Client: The target is an aspartyl protease from Oscillatoriophycideae.

Target sequence: MIQGEFNNRGELFFEVGLISADGEIVPVMAMLDTGFTGWLAIDNQDADSLGWRNYNYTRDMQTARGEAQFNLYEGKVVIEEEEFTVEVLGGNELVNIILGVLWLRTKRLVVDFPMGVLTLG

Starting nanobody: QVQLQESGGGLVQPGGSLRLSCAASGFTISDYYMSWVRQAPGEGREWVSYISPKYGTTYYADSVKGRFTIARDNVKNTLYLLMDSLKSDDTAVYYCARAKLVLRTSLSLSWVDVWGQGTQVTVSS

Predicted complex (target, then binder):
């Protein structure tokens, strides 16, 4: 179980680890977005920085701004000292690292704004 | 030994231009994220720009976007920052920095493993 933080707009942030191709664990703040139906979305430059393998496929996804095209990568995420290899969607000019709804298949999300409680685990 | 040596700073009037250089030795700059980081008087260090290894993808802070250009010369093993339309807010010490990793959406100075000594840029009428 990890503790999260609300930002000033009420968005849900959790610290997770991203593992580079060289094995470095990089702590990042990722936004949990239940409207994203995948595992992880990141900016394409950051996926390249991490050395993650680009599958050279694209996937069209519906976003709040309409349909957008994403690249597919394989990436590694650490949550609670456990490593996961997941499909990653890379987008252009993303401002956040995004955790999608697939994490909630096995992890409980608790969001309680009145009590200030945010946990994933 | 791994070293970064900046040059090209100085005094310039608002609206002026400068070119900063950073000579690298002991490593190949195209293998690393190469960055410019600045520190204004009494402030913390602020990322200005970086260029990615191999592909040369660039990033610019919003405060300098459209005015500054980062470039690298792999033959001379030298990083440049071309600064145009300088404003008084650009007054700072500018550092050349090497990192093995930079994430645009989660910038951290803790990833810098080699710093230059800095070059002073002063924009004053």
């Amino acid at each position: 179980m990890i503790q999260g933080e609300f930002n000033n707009r009420g968005e849900l942030f959790f610290e997770v680890g991203l593992i580079s191709a060289d094995g470095e664990i990089v702590p990042v703040m990722a936004m949990l977005d239940t409207g994203f139906t995948g595992w992880l979305a990141i900016d394409n430059q950051d996926a390249d920085s991490l050395g993650w393998r680009n599958y050279n496929y694209t996937r069209d996804m519906q976003t709040a701004r309409g349909e957008a095209q994403f690249n597919l990568y394989e990436g590694k995420v650490v949550i609670e000292e456990e490593e996961f290899t997941v499909e990653v969607l890379g987008g252009n000019e993303l401002v956040n690292i995004i955790l999608g709804v697939l994490w909630l298949r096995t992890k409980r999300l608790v969001v309680d704004f009145p009590m200030g409680v945010l946990t994933l685990g | 030994q791994v070293q970064l040596q900046e040059s090209g700073g100085g005094l310039v009037q608002p609206g002026g231009s400068l070119r900063l250089s950073c000579a690298a030795s002991g490593f190949t700059i195209s293998d690393y994220y190469m960055s410019w980081v600045r520190q204004a008087p009494g402030e913390g260090r602020e990322w200005v720009s970086y260029i990615s290894p191999k592909y040369g993808t660039t990033y610019y802070a919003d405060s300098v976007k459209g005015r500054f250009t980062i470039a690298r010369d792999n033959v001379k093993n030298t990083l440049y920052l071309l600064m145009d339309s300088l404003k008084s807010d650009d007054t700072a010490v500018y550092y050349c920095a090497r990192a093995k990793l930079v994430l645009r959406t989660s910038l951290s100075l803790s990833w810098v493993d080699v710093w230059g000594q800095g070059t002073q840029v002063t924009v004053s009428s």

Consultant: Every structure and binding verdict here is a prediction from a modeled interface, not a measurement.

Client: Binder Tyr50 grazes target Gln45, and Leu103 rests against target Asp46 and Leu50. Binder Arg104 salt-bridges target Asp43, with backbone-mediated hydrogen bonds to Asp46 and Leu94. What is your verdict on Tyr50→His + Leu103→Tyr + Arg104→Tyr: help, hindrance or neither?

Consultant: A large predicted hindrance. No reliable bound arrangement emerges. Losing the salt bridge or crowding the leucine's site could be responsible, but the changes cannot be separated.

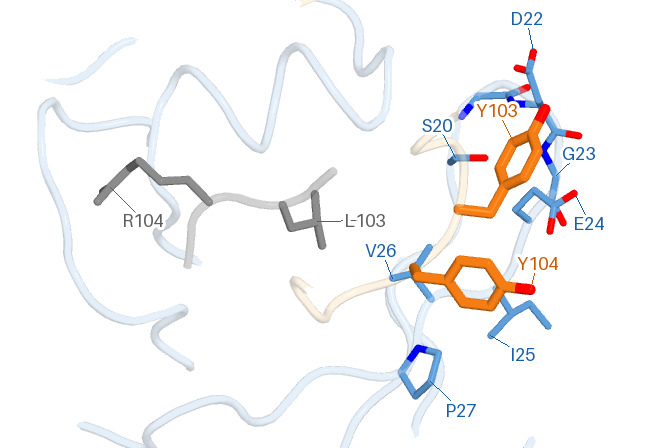
Leu103→Tyr and Arg104→Tyr overlaid on the earlier pose, with target Ser20 through Pro27; old side chains are gray, new ones orange and target residues blue. Only one of the repeated predictions is pictured each time, with dashes for its possible hydrogen bonds; the text follows the consensus of the predictions, so the two can differ.

Client: Binder Ser106 touches target Val28. Does the Ser106→Tyr candidate retain less affinity than the starting design?

Consultant: No, about the same is predicted. The ring reaches target Met29 as well as Val28, but the added contact brings no clear benefit, so serine stays.

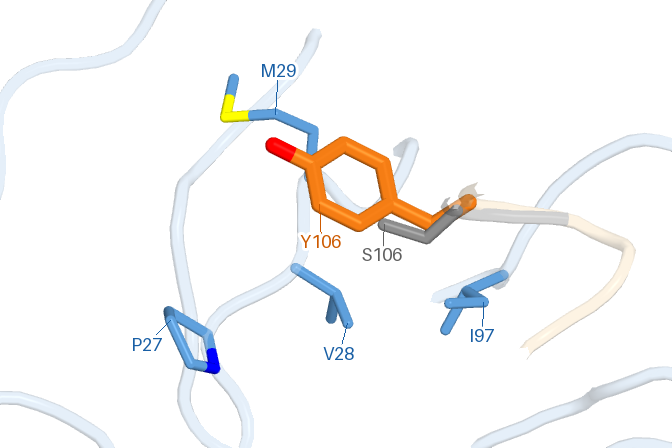
Ser106→Tyr beside target Pro27, Val28, Met29 and Ile97.

Client: Binder Tyr55, in CDR2, has no stable target contact. Might Tyr55→Ser make a weaker binder?

Consultant: Not weaker, just about equivalent in the model. Serine finds no partner either, which probably explains the indifference. The starting design stands.

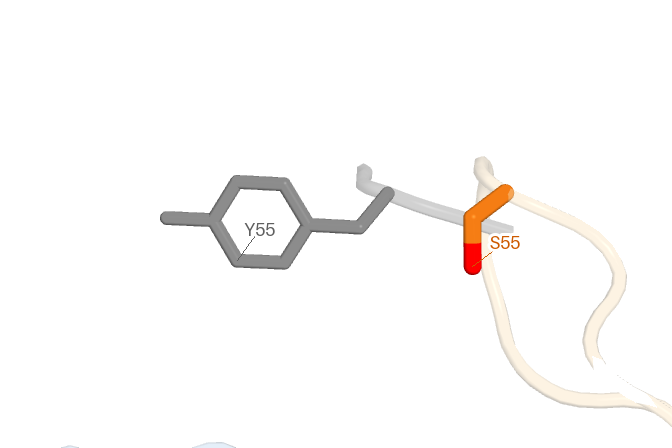
Tyr55→Ser, with no target residue near enough to draw.

Client: Binder Arg104, in CDR3, pairs with target Asp43 and bonds to Asp46 and Leu94. Is Arg104→His a help, a hindrance or neither?

Consultant: A predicted hindrance. Histidine lies against target Asp43 and Gln45 and hydrogen-bonds to Asp46, while binder Ser106 gains a bond to the target's Met29 backbone. However, the salt bridge and the Leu94 bond disappear. A shorter, mostly neutral side chain seems a poor substitute in this acidic patch.

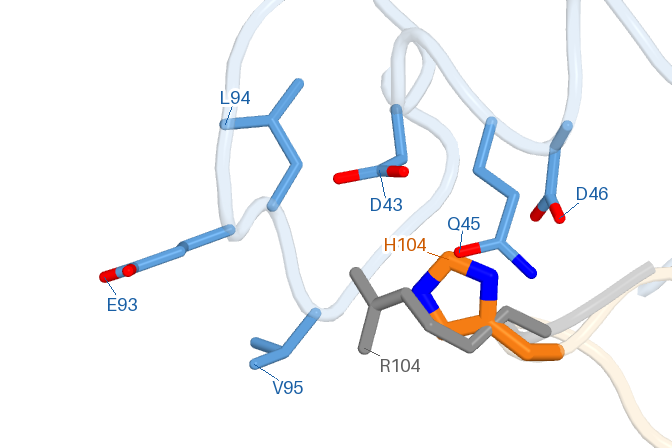
Arg104→His among target Asp43, Gln45, Asp46 and Leu94.

Client: Binder Tyr33 and the backbone of Val102 hydrogen-bond to target Ser49, while binder Thr57 brushes target Gln45. Does Tyr33→His + Thr57→Ser + Val102→Pro retain less affinity?

Consultant: Yes, far less is predicted, and no dependable complex forms. Proline lacks a backbone NH and restricts loop shape, so it may disturb CDR3, though the other changes could contribute.

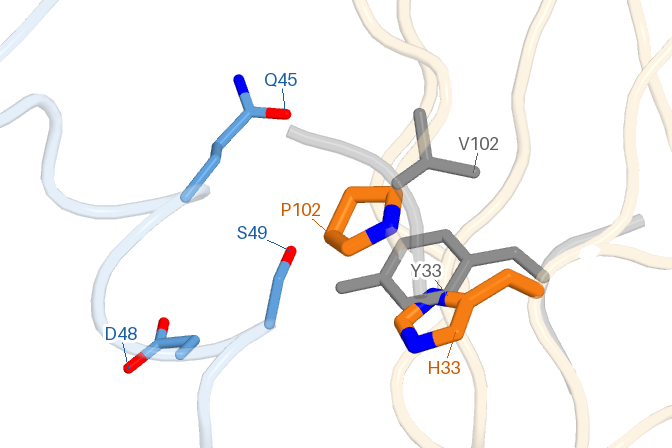
Tyr33→His and Val102→Pro superimposed on the earlier pose, with target Gln45, Asp48 and Ser49.

Client: Binder Thr105 hydrogen-bonds to target Asp46 and touches Val95. Binder Tyr33 meets target Ser49, and Leu103 meets target Asp46 and Leu50. Would Tyr33→His + Leu103→Asn + Thr105→Tyr weaken binding?

Consultant: Yes, it is predicted to be much weaker, with no trustworthy placement. Asparagine gives up nonpolar surface and tyrosine may be too bulky for the threonine's site, but no single culprit is established.

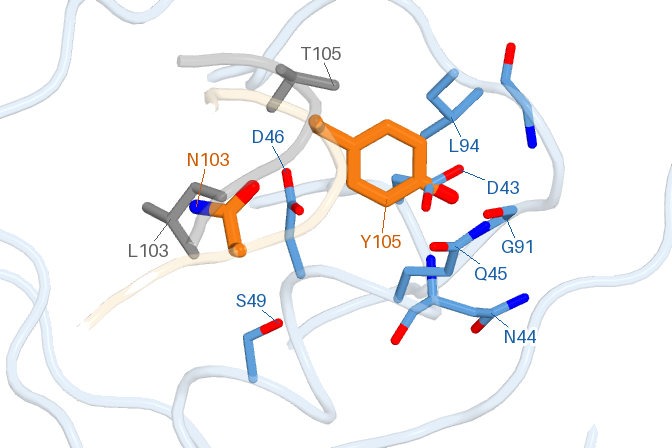
Thr105→Tyr and Leu103→Asn laid onto the earlier pose, with target Asp43, Asp46, Ser49 and Leu94.

Client: Binder Thr57 skims target Gln45, and Arg104 bridges to target Asp43. How do you judge Thr57→Tyr + Arg104→Met: help, hindrance or neither?

Consultant: A large hindrance in the model, which cannot settle on a complex. Methionine is long but lacks arginine's charge and hydrogen-bond donors, a plausible cause, although bulk at binder position 57 may also matter. The starting design remains the best so far.

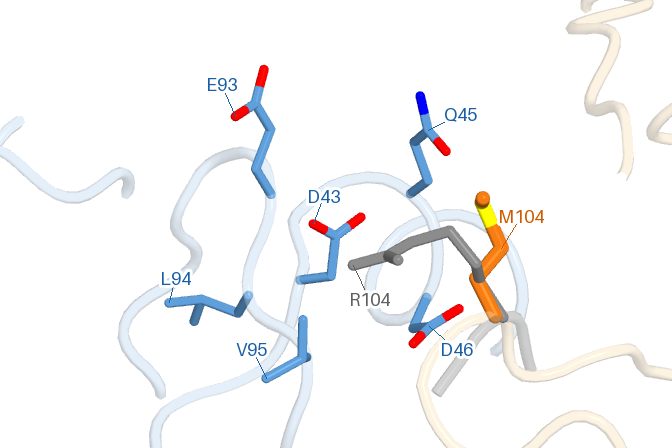
Arg104→Met with target Asp43, Gln45, Asp46 and Leu94.

Client: Binder Ser52 has no steady partner, Leu101 sits against target Val26, Ser49 and Leu50, and binder Ser106 meets target Val28. Does Ser52→Asn + Leu101→Ile + Ser106→Tyr retain less affinity?

Consultant: No, it is predicted to hold more, and becomes the best design so far. Asn52 grazes target Asp48, Ile101 lightly touches target Ser20, Glu24, Val26 and Ser49, and Tyr106 covers target Val28 and Met29. Binder Tyr55, Arg104 and Thr105 also gain contact with target Asp48, Glu93 and Asn96, respectively. Since Ser106→Tyr alone is neutral, the gain probably involves the other changes, perhaps through a resettling of the loops.

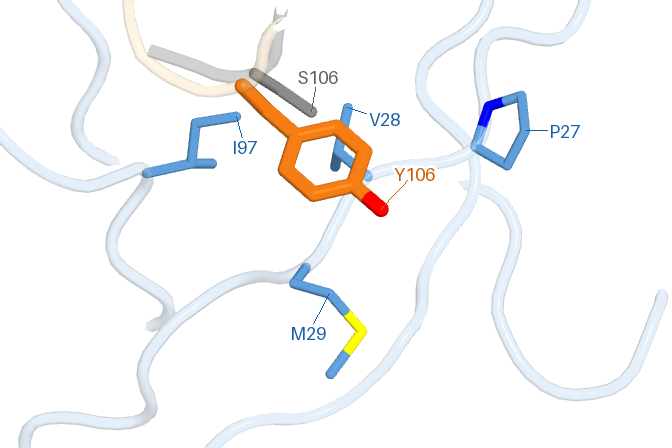
Ser106→Tyr alongside target Pro27, Val28 and Met29.

Client: On that design, binder Tyr59 lacks a lasting contact, while Leu103 leans on target Asp46 and Leu50. Does Tyr59→Gln + Leu103→Lys make a weaker binder?

Consultant: Yes, far weaker by prediction, with no credible bound position. Lysine might seem suited to target Asp46, but burying its charge beside Leu50 could be costly. An effect of Tyr59→Gln cannot be excluded.

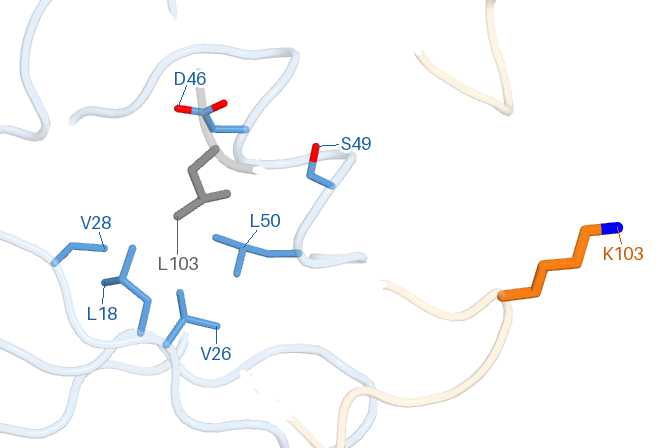
Leu103→Lys overlaid on the earlier pose, with target Leu18, Val26, Val28, Asp46 and Leu50.

Client: Binder Tyr33, in CDR1, touches and hydrogen-bonds to target Ser49, and Tyr55 now rests on target Asp48. Your verdict on Tyr33→Phe + Tyr55→Ser: help, hindrance or neither?

Consultant: A predicted help, and both changes carry forward. Phe33 still touches target Ser49 without the hydrogen bond, while binder Ser55 and Asn52 hydrogen-bond to target Asp48. Binder Lys54 gains a salt bridge to target Asp22 and Thr57 settles against target Gln45, though the contacts with target Glu93 and Asn96 go. The small serine may let CDR2 approach more closely. Yet it is neutral in the starting design, so Phe33 or the previously kept changes probably matter too.

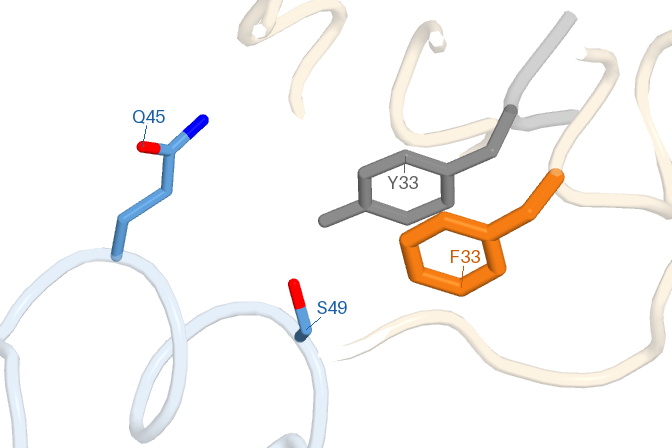
Tyr33→Phe near target Gln45 and Ser49.

Client: Binder Ser110 makes no persistent target contact. Does Ser110→Asp retain less affinity than the best design so far?

Consultant: No, computed affinity is about the same, and the change is not kept. Aspartate also finds no partner, so its charge probably matters little here. Binder Trp111 loses contact with target Pro27 at no evident cost.

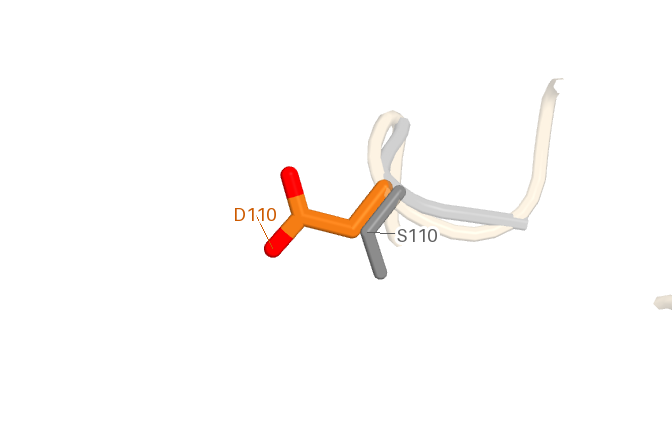
Ser110→Asp, with no target residue within drawing distance.

Client: Binder Lys54 forms that salt bridge with target Asp22. I wonder whether Lys54→Tyr makes a weaker binder.

Consultant: Yes, weaker in the model. Tyrosine only brushes Asp22. Binder Thr57 and Thr58 lose their hold on target Gln45, as does Trp111 on target Pro27. The charge pair may help position CDR2, and lysine stays.

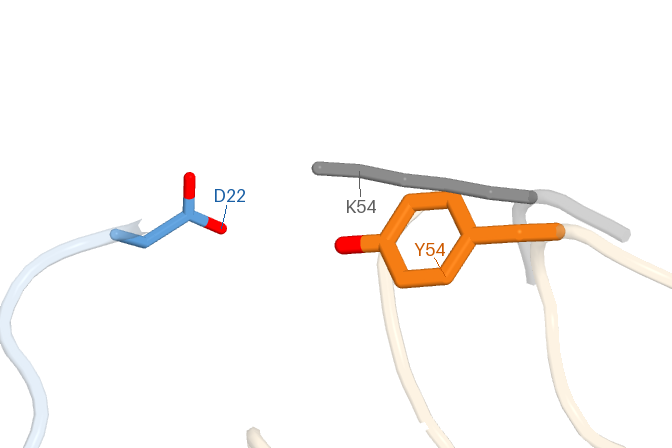
Lys54→Tyr beside target Asp22.

Client: Binder Ala99, early in CDR3, has no regular target partner. Does Ala99→Ser help, hinder or do neither?

Consultant: Neither, really, by prediction. Serine makes no steady contact, so its hydroxyl apparently adds nothing, and binder Trp111 again slips off target Pro27. Alanine stays.

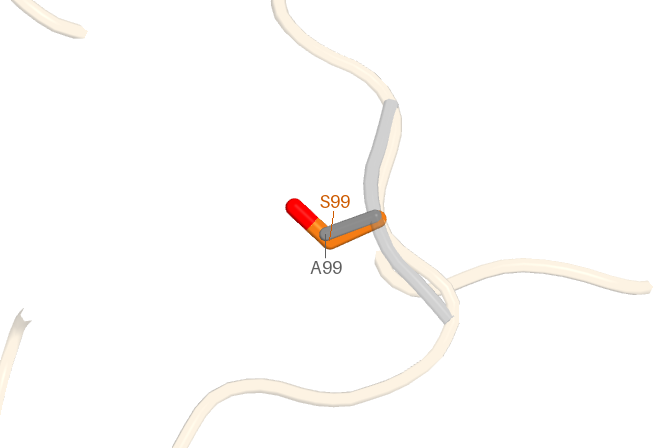
Ala99→Ser, with no target residue close enough to show.

Client: Binder Trp111 lies against target Val26 and Pro27. Does the Trp111→Phe candidate retain less affinity?

Consultant: No, it is expected to retain about the same. Phenylalanine keeps the Val26 contact but misses Pro27, suggesting that the larger ring is unnecessary. The best design so far is unchanged.

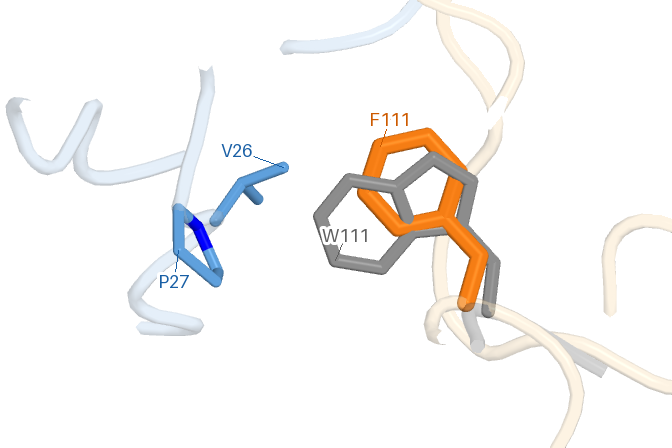
Trp111→Phe with target Val26 and Pro27.

Client: Take the same tryptophan, on target Val26 and Pro27. Would Trp111→Ala make a weaker binder?

Consultant: Not weaker; predicted stronger, in fact, and the change is kept. Alanine has no steady target contact, so the contacts do not explain the gain. Possibly CDR3 sits more comfortably without a ring here.

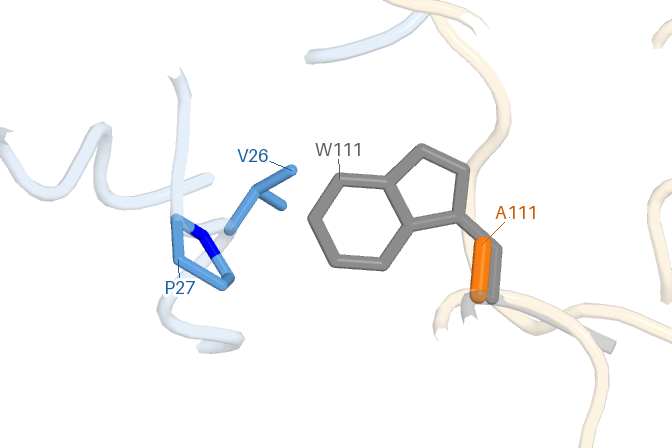
Trp111→Ala with target Val26 and Pro27.

Client: Binder Arg104 now touches target Gln45 while keeping its links to Asp43, Asp46 and Leu94. What is your verdict on Arg104→Asp: help, hindrance or neither?

Consultant: A large predicted hindrance, leaving no convincing complex. The reversed charge probably repels target Asp43 and Asp46. That fits the histidine, tyrosine and methionine candidates, which also give up arginine's positive charge and fare worse.

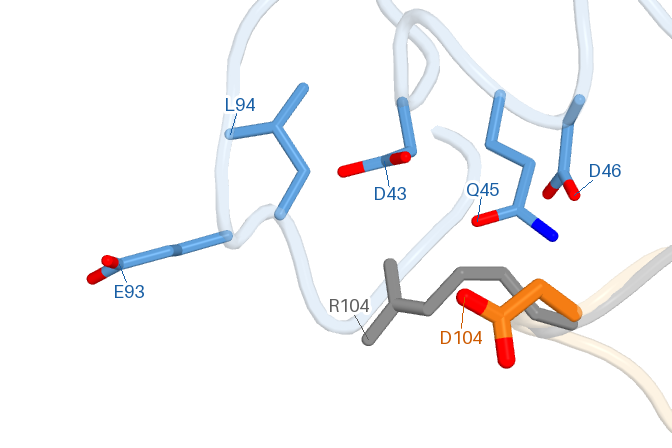
Arg104→Asp among target Asp43, Asp46, Glu93 and Leu94.

Client: Binder Ser55 hydrogen-bonds to target Asp48. Ile101 now nestles against target Glu24, Val26 and Leu50, and Tyr106 against target Pro27, Val28 and Met29. Does Ser55→Phe + Ile101→Leu + Tyr106→Phe retain less affinity?

Consultant: Yes, far less in the model. Phe55 merely grazes target Asp48, Leu101 touches target Val26 and Ser49, and Phe106 keeps target Val28 and Met29. Binder Asn52 also loses its bond to target Asp48, and Thr57 leaves target Gln45. Disruption of CDR2's polar contacts is a plausible cause, but the CDR3 changes may share the blame.

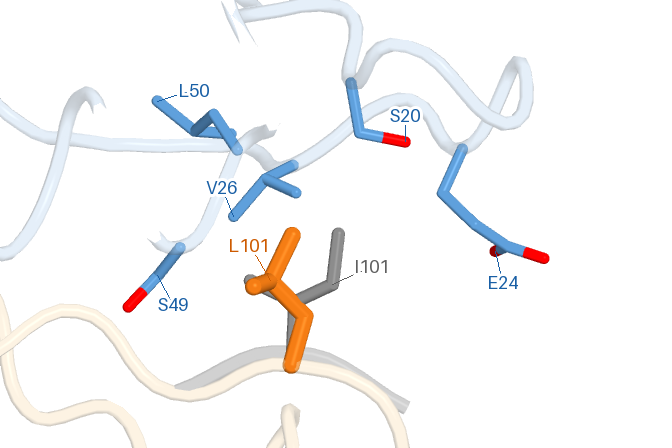
Ile101→Leu amid target Glu24, Val26, Ser49 and Leu50.

Client: With binder Ile101 still against target Glu24, Val26 and Leu50, might Ile101→Arg make a weaker binder?

Consultant: Yes, it is predicted to be weaker. Arginine salt-bridges target Asp22 and Glu24, hydrogen-bonds to Ser20 and the Ser49 backbone, and touches Leu50. Binder Val102 gains a backbone bond to target Ser49. But binder Lys54, Ser55 and Lys100 lose contacts with target Asp22, Asp48 and Glu24, respectively. Arginine seems to compete for acidic partners that the binder already uses.

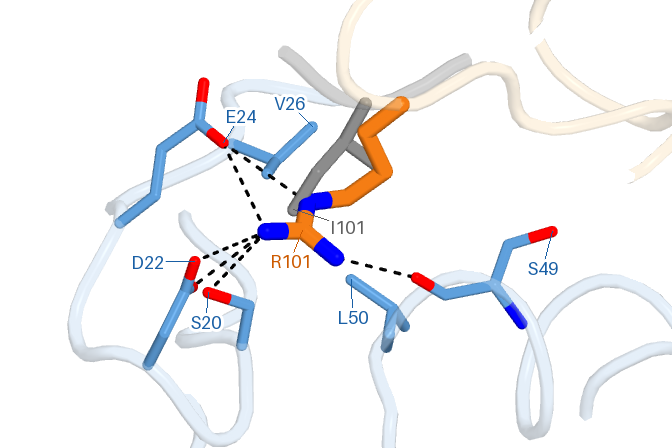
Ile101→Arg amid target Ser20, Asp22, Glu24, Ser49 and Leu50.

Client: Which design is best overall?

Consultant: The one carrying Tyr33→Phe + Ser52→Asn + Tyr55→Ser + Leu101→Ile + Ser106→Tyr + Trp111→Ala. It is predicted to bind far better than the start, with a confidently modeled interface.

Its sequence: QVQLQESGGGLVQPGGSLRLSCAASGFTISDYFMSWVRQAPGEGREWVSYINPKSGTTYYADSVKGRFTIARDNVKNTLYLLMDSLKSDDTAVYYCARAKIVLRTYLSLSAVDVWGQGTQVTVSS

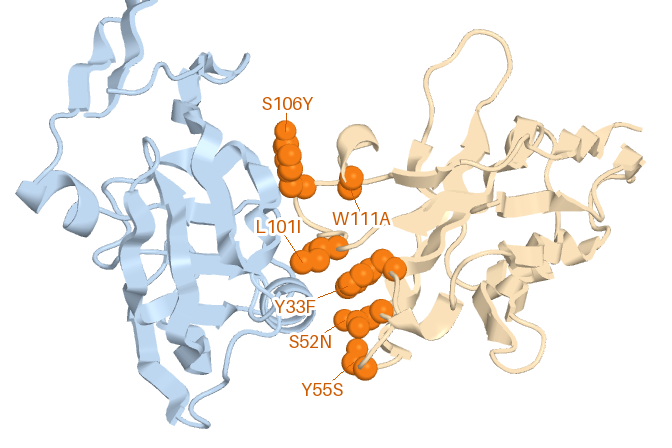
The whole final complex, with the target pale blue, the binder pale orange and side chains that differ from the start as orange spheres.

Client: What does this target want from a binder?

Consultant: The predictions favor positive and polar groups matched to its acidic residues, around a nonpolar center. In CDR3, that means Arg104 for target Asp43, and Thr105 hydrogen-bonding to target Asp46. Aliphatic Ile101 and Leu103 cover target Val26 and Leu50, while Tyr106 lies along target Pro27 to Met29. Binder Lys54 and Lys100 pair with target Asp22 and Glu24, respectively. In CDR2, small polar Asn52 and Ser55 bond to target Asp48, and Thr57 and Thr58 hold target Gln45. Binder Phe33 offers a ring to target Ser49, and binder position 111 does better with alanine than with either ring tried.

Single changes support the choices at binder positions 54, 101, 104 and 111; the rest depend on combined changes or modeled contacts. The predictions disfavor removing the positive charge at 54 or 104 and placing a competing arginine at 101. Less certainly, they also disfavor proline at 102, polar or bulky replacements at 103, and a large ring at 105.